Binding this site on the DNA mimic protein DMP12 means covering exposed hydrophobic side chains while accommodating the acidic and polar groups around them. A target loop presents tryptophan and leucine near aspartate and glutamate, and an adjacent helix presents isoleucine among polar neighbors. All structures and binding effects described here are computed, not measured.

Target sequence: MNEHNLLIFCLKDNVSISEYTEMIDWAYKNIQSETVVEITENQIIEYQNRGLWRLVSEITDNWLFGPSEGDWLIDKESILAVKEKLQNSDFSTEPLVKNIIHVLEYAIKNEKTVIFHF

Starting minibinder, 93 residues: ESAQARLQRALGISKEALRERFGEKLFGERTIAEIIEIASSLPKPAREIILDILEKNIRLAEVALAEGLGNPVFDATAEELANARRIVRELRQ

Predicted complex (target, then binder):
């Protein structure tokens, strides 16, 4: 039974949480928020095969980032670079990627960290 | 803290030193056997980090085979994945 939804998210502007597990708890409790993108295992696999996660890891320079390990985008420059890379990619019109770009835009505007919780 | 940061701390090396020792990426162009050899060569704290990630990738590859999708990290049969799980279990002991 697939009970572990995977997430790409940031906190809403009026939410002040700094502890990682509490941030994850918030995201699961707020799955309907515009700042939370839910991802299935099949989607992670599909997009890994098509190279989506590589676009992100090239920005973070994370040797271990992949379909089984997430990352954090702490600074505005990294978030903007990922957003621009996704917008200019062949993925830019796909519903999942549009939702990811929206989270990145929100995080830039509100100075939030973006978490890839795989 | 990311798995990469934990691995760097466990080995006491920089990101650049990791890249020089193990190439640009751990996964991508390596076979399961090659990744297991790398993990086997490392001190236990670092080995456990690599094995945790390998197990997750093995599981995702098994899901991919069951769903008729392409393998996301390495090209392996169901038999090879099962064997890899057994070897990983043995290395953790």
């Amino acid at each position: 039974m697939n009970e572990h939804n995977l997430l790409i998210f940031c906190l809403k502007d009026n939410v002040s949480i700094s502890e990682y597990t509490e941030m994850i708890d918030w995201a699961y409790k707020n799955i309907q928020s515009e700042t939370v993108v839910e991802i299935t295992e099949n989607q992670i696999i599909e997009y890994q095969n098509r190279g989506l996660w590589r676009l992100v890891s090239e920005i973070t320079d994370n040797w271990l980032f992949g379909p089984s390990e997430g990352d954090w985008l702490i600074d505005k420059e990294s978030i903007l670079a990922v957003k621009e890379k996704l917008q200019n990619s062949d993925f830019s019109t796909e519903p999942l990627v549009k939702n990811i770009i929206h989270v990145l835009e929100y995080a830039i505007k509100n100075e939030k960290t973006v978490i890839f919780h795989f | 803290e990311s798995a990469q940061a934990r691995l760097q701390r466990a080995l006491g090396i920089s990101k650049e030193a990791l890249r020089e020792r193990f190439g640009e990426k751990l996964f991508g162009e390596r076979t399961i056997a090659e990744i297991i050899e790398i993990a086997s060569s490392l001190p236990k704290p670092a080995r456990e980090i690599i094995l945790d990630i390998l197990e997750k990738n093995i599981r995702l590859a098994e899901v991919a085979l069951a769903e008729g999708l392409g393998n996301p990290v390495f090209d392996a049969t169901a038999e090879e994945l099962a064997n890899a799980r057994r070897i990983v279990r043995e290395l953790r002991q």

In the starting lead, binder helices 1 and 2 meet the target loop at Asp61 to Leu64. Binder helix 4 runs from that loop to target Ile45.

## Design 1

L7M/A64S/E67D/P72L is predicted to be strongly unfavorable for binding. In the current lead, binder Leu7 lies against target Trp63 and Leu64, binder Ala64 and Pro72 cover target Ile45, and binder Glu67 grazes target Asn42. Disturbing both hydrophobic patches may be costly, but the variant cannot be placed reliably, so its contacts are unknown.

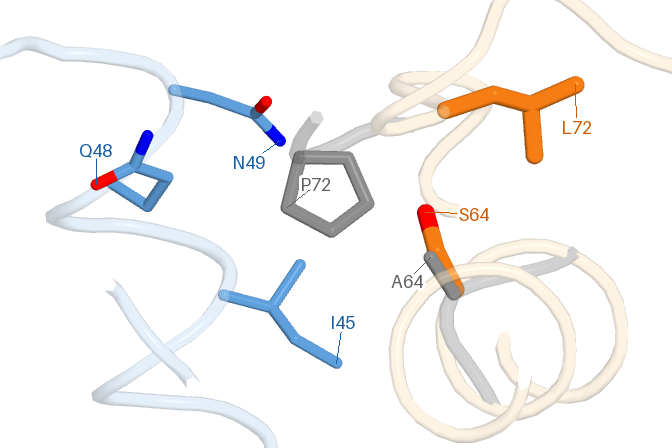
P72L and A64S overlaid on the earlier pose near target Ile45, Gln48 and Asn49, with old side chains gray, new ones orange and target residues blue. Throughout, dashed lines are the polar contacts of just the one model drawn; only those that persist from model to model count as bonds in the text.

## Design 2

The L7H/L26F/L69M/N71E variant shows greatly reduced predicted binding. It replaces binder Leu7 and Leu26, both against target Trp63 and Leu64, and Leu69, against target Asn42 and Ile45. N71E adds charge near target Asn49. Lost leucine packing is a plausible cause, though no dependable pose emerges to confirm it.

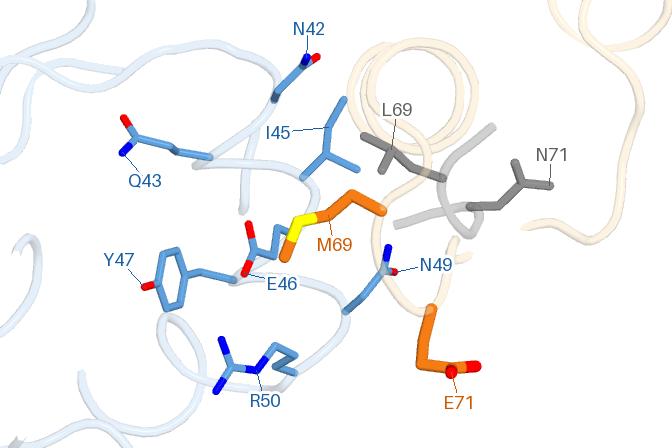
L69M and N71E overlaid on the earlier pose near target Asn42, Ile45 and Asn49.

## Design 3

The complex bearing I53W is predicted to be about as tight as the current lead's. In binder helix 4, tryptophan keeps isoleucine's contact with target Leu64 and adds a hydrogen bond to its backbone. Binder Leu7 and Phe22 lose their packing against target Trp63, perhaps canceling the gain. Ile53 stays.

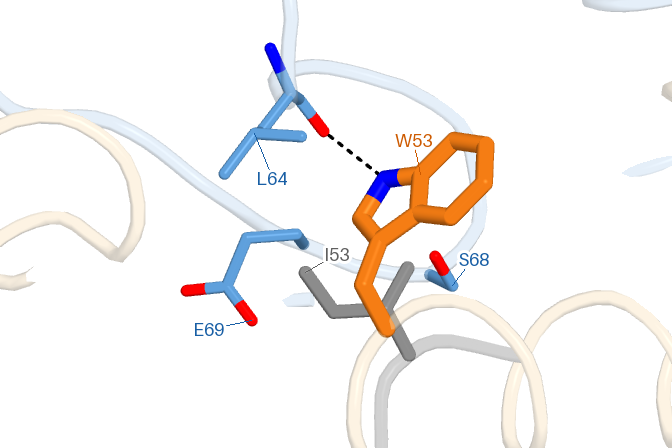
I53W beside target Leu64, Ser68 and Glu69.

## Design 4

Q4K/I53W/E67V/V73K sharply weakens predicted affinity. Binder Gln4, in helix 1, normally hydrogen-bonds to the backbone of target Asp61 and Trp63, whereas binder Glu67 and Val73 only skim the surface. Lysine cannot both donate and accept as an amide does, making Q4K a suspect, but there is no trustworthy pose to check.

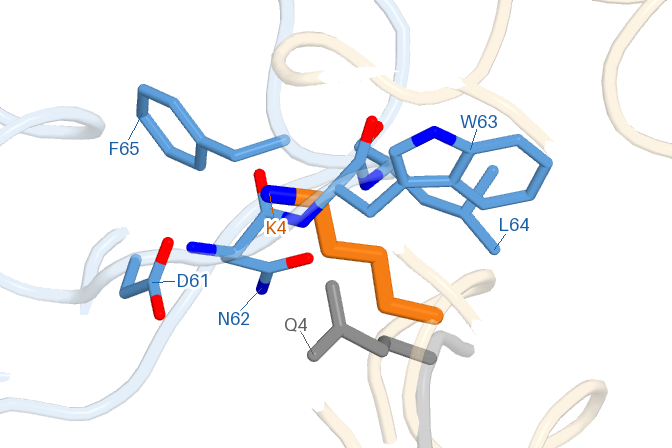
Q4K overlaid on the earlier pose beside target Asp61 through Phe65.

## Design 5

Relative to the current lead, L69S is expected to bind worse. Binder Leu69, in the loop after helix 4, rests on target Asn42 and Ile45. Serine trades this for a backbone hydrogen bond to target Asn49, apparently too little to repay the lost nonpolar contact.

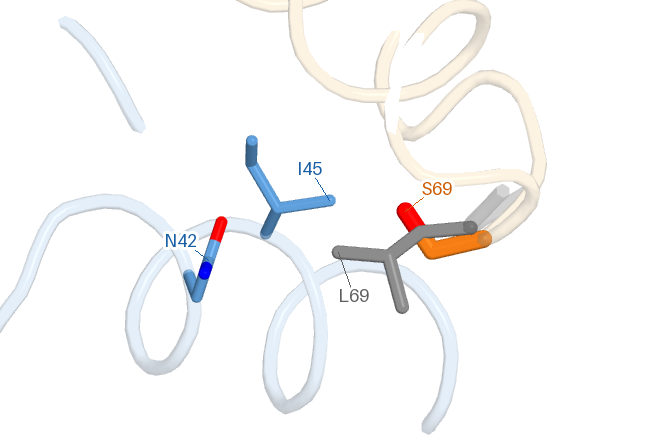
L69S beside target Asn42 and Ile45.

## Design 6

The binder carrying L65K outperforms the current lead in predicted binding and replaces it. Neither side chain at this helix 4 position contacts the target steadily, so the effect seems indirect. Binder Arg6 gains a salt bridge to target Glu69, and binder Phe27 and Glu67 settle against target Leu64 and Asn42, respectively, although binder Gly23 loses a hydrogen bond. Added positive charge may also suit this acidic target.

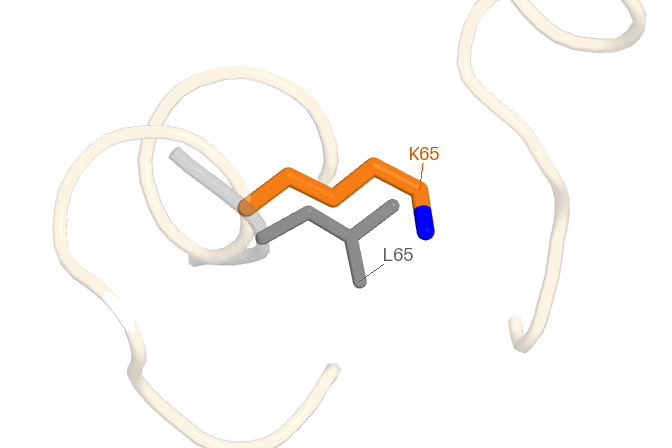
L65K, with no target residue close enough to draw.

## Design 7

E24D/S40E/K65L/A78P is computed to be unfavorable for binding. Binder position 24 only brushes target Trp63 before and after, and the others make no lasting contact, so contacts do not explain the result. Undoing L65K or placing proline in helix 5 could contribute.

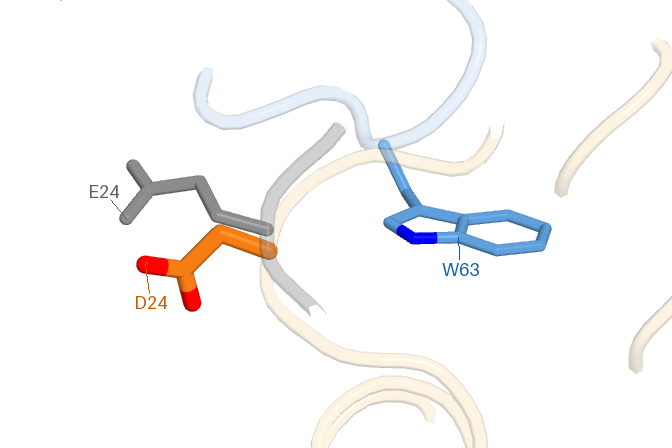
E24D near target Trp63.

## Design 8

The L69V variant shows much weaker predicted binding. Binder Leu69 now spans target Asn42, Ile45 and Glu46, while valine scarcely reaches Ile45. In this background, the shorter, beta-branched side chain seems unable to cover the target helix.

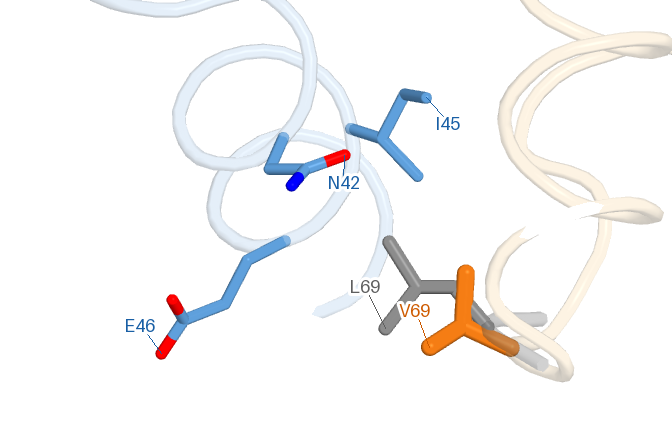
L69V beside target Asn42, Ile45 and Glu46.

## Design 9

The complex bearing L26D is modelled as tighter, and this design becomes the current lead. Binder loop residue 26 leaves target Trp63 and Leu64 to hydrogen-bond with target Ser57. Binder Lys25 and Phe27 gain backbone hydrogen bonds to Trp63, and binder Leu7 picks up contact with Leu64. Aspartate's preference for polar surroundings may rearrange the loop so that its backbone can pair with the target.

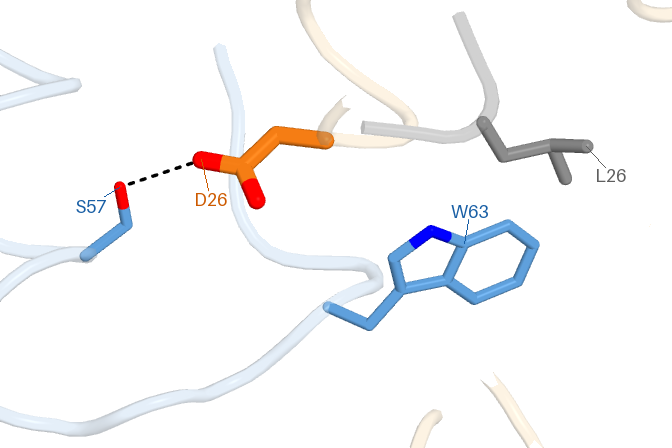
L26D near target Ser57 and Trp63, with the old binder overlaid on the new pose.

## Design 10

I53P/N57K/L60I/A66D, all in binder helix 4, weakens predicted affinity. Pro53 loses most of isoleucine's contact with target Leu64, Ser68 and Glu69, and Lys57 drops asparagine's hydrogen bonds to Ser68. Ile60 still covers target Ile45 and Pro67, while Asp66 stays off the interface. Lost hydrogen bonds and a proline-distorted helix are both plausible causes.

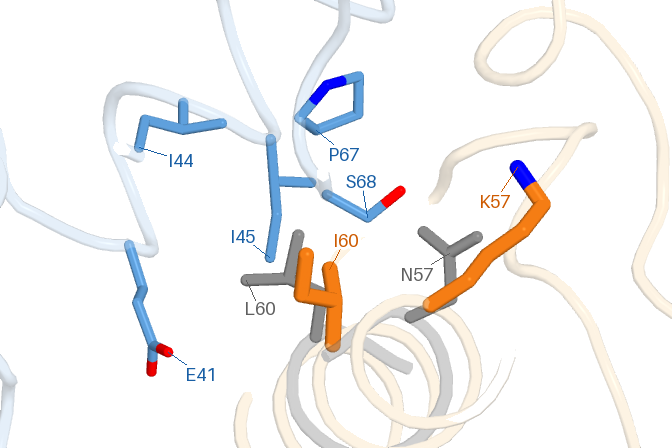
L60I and N57K near target Glu41, Ile45, Pro67 and Ser68.

## Design 11

Relative to the current lead, Q4L/Q8E/E48K/V63I is expected to bind worse. Binder Leu4 still touches target Asn62 and Leu64 but cannot make glutamine's hydrogen bonds to the target backbone. That is the likeliest cost, since binder Ile63 keeps valine's partners, target Glu41 and Ile45, and binder positions 8 and 48 have no steady ones.

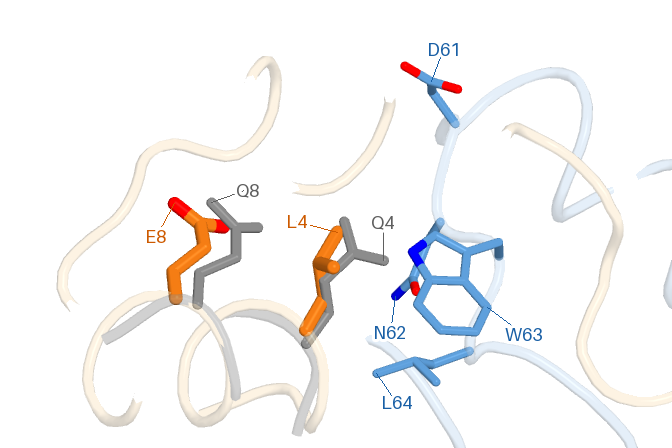
Q4L and Q8E with target Asp61 through Leu64.

## Design 12

The binder carrying S2T/F27M/N57R/L69V outperforms the current lead in predicted binding, and all four mutations carry forward. Near the binder's N-terminus, Thr2 lies against target Asp71 and Trp72, where serine made only glancing contact. Binder Met27 preserves phenylalanine's contacts with target Trp63 and Leu64, and binder Arg57 keeps a hydrogen bond to target Ser68. Elsewhere, binder Glu29 and Ile38 engage target Gln48 and Trp63, respectively.

Binder Val69 retains only target Ile45, but now packs against it. A mutation that was very costly alone is thus tolerated in this new background, though no single change can be credited with the gain.

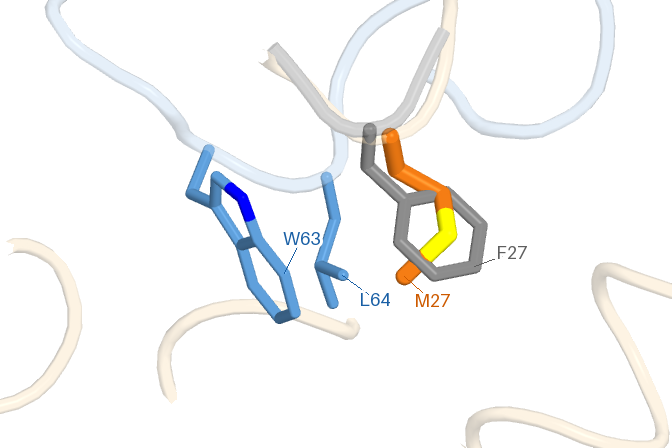
F27M beside target Trp63 and Leu64.

## Design 13

E24G is predicted to be neutral for binding and is not kept. Neither residue in this binder loop holds a target contact. Hydrogen bonds from binder Asp26 to target Ser57 and binder Glu29 to target Gln48 disappear, suggesting that neither is essential.

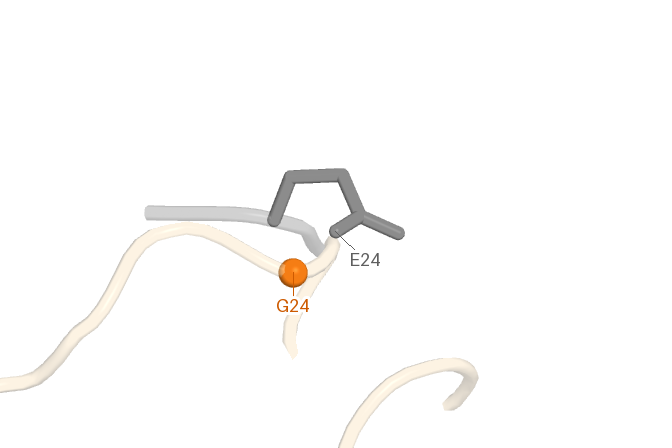
E24G, with no target residue within drawing range.

## Design 14

The Q4M/K56I/A64G/N71T variant shows greatly reduced predicted binding. Binder Met4 touches the target loop without glutamine's hydrogen bonds. Binder Ile56 forfeits lysine's salt bridge to target Glu69 and hydrogen bond to the backbone of target Phe118. Binder Gly64 and Thr71 keep only faint contact with target Ile45 and Asn49, respectively. These losses probably add up.

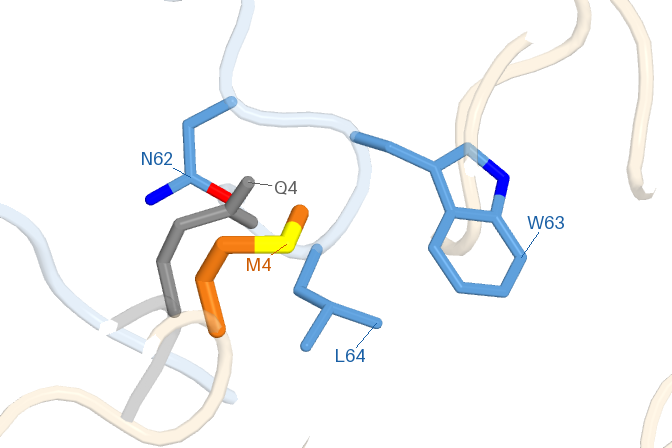
Q4M beside target Asn62, Trp63 and Leu64.

## Design 15

The complex bearing E29D/I50V/L60K/G70Y is modelled as far looser than the current lead's. Binder Leu60, in helix 4, bridges target Glu41, Ile44, Ile45, Pro67 and Ser68. Lysine keeps only Pro67, adding a hydrogen bond to its backbone. Binder Asp29 preserves glutamate's interactions, and positions 50 and 70 had little contact to lose, so charge in a largely nonpolar niche is the likeliest problem.

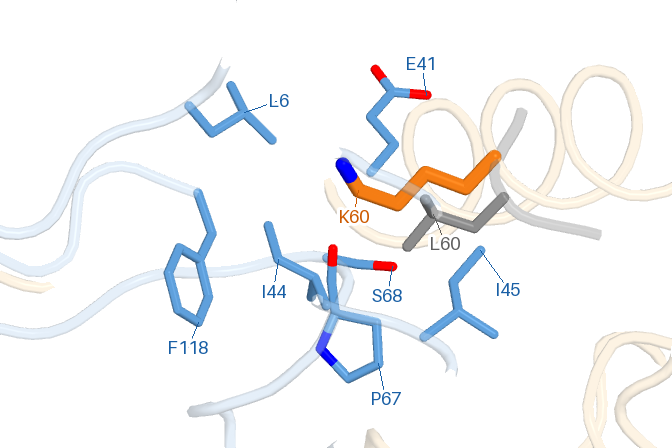
L60K among target Glu41, Ile44, Ile45, Pro67 and Ser68.

## Design 16

V73L weakens predicted affinity. In the binder loop after helix 4, leucine rests on target Gln48, which valine only grazes, while distant binder Thr2 loses target Asp71. The contacts do not clearly explain the decline.

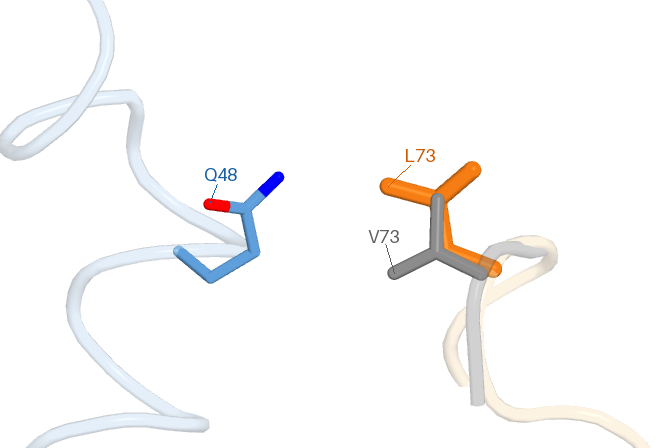
V73L beside target Gln48.

## What the predictions favor

Design 12 is the best overall, with far better predicted binding than the start. It carries S2T/L26D/F27M/N57R/L65K/L69V.

Final sequence: ETAQARLQRALGISKEALRERFGEKDMGERTIAEIIEIASSLPKPAREIILDILEKRIRLAEVAKAEGVGNPVFDATAEELANARRIVRELRQ

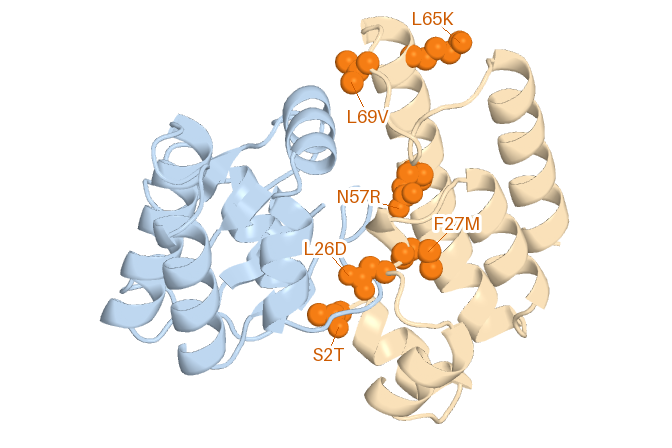
The final complex, with the target pale blue, the binder pale orange and side chains that differ from the start as orange spheres.

The predictions favor nonpolar cover over two patches. Binder Leu7, Leu18, Phe22, Met27, Ile38 and Ile53 surround target Trp63 and Leu64, while binder Leu60, Val63, Ala64, Val69 and Phe74 cover target Ile45.

Around these, they favor well-placed polar groups on the binder: an amide at position 4 for the target backbone, aspartate at 26 in a loop whose backbone bonds to target Trp63, and a hydrogen-bonding side chain at 57 for target Ser68. Basic residues at 19, 56 and 59 pair with target Asp61, Glu69 and Glu41, respectively, and lysine at 65 helps without steady contact.

They disfavor replacing binder Gln4, putting lysine at 60 and introducing proline into helices, although that evidence comes from combined mutations. Single mutations argue against leucine at 73 and against shortening Leu69, where valine is tolerated only alongside other changes.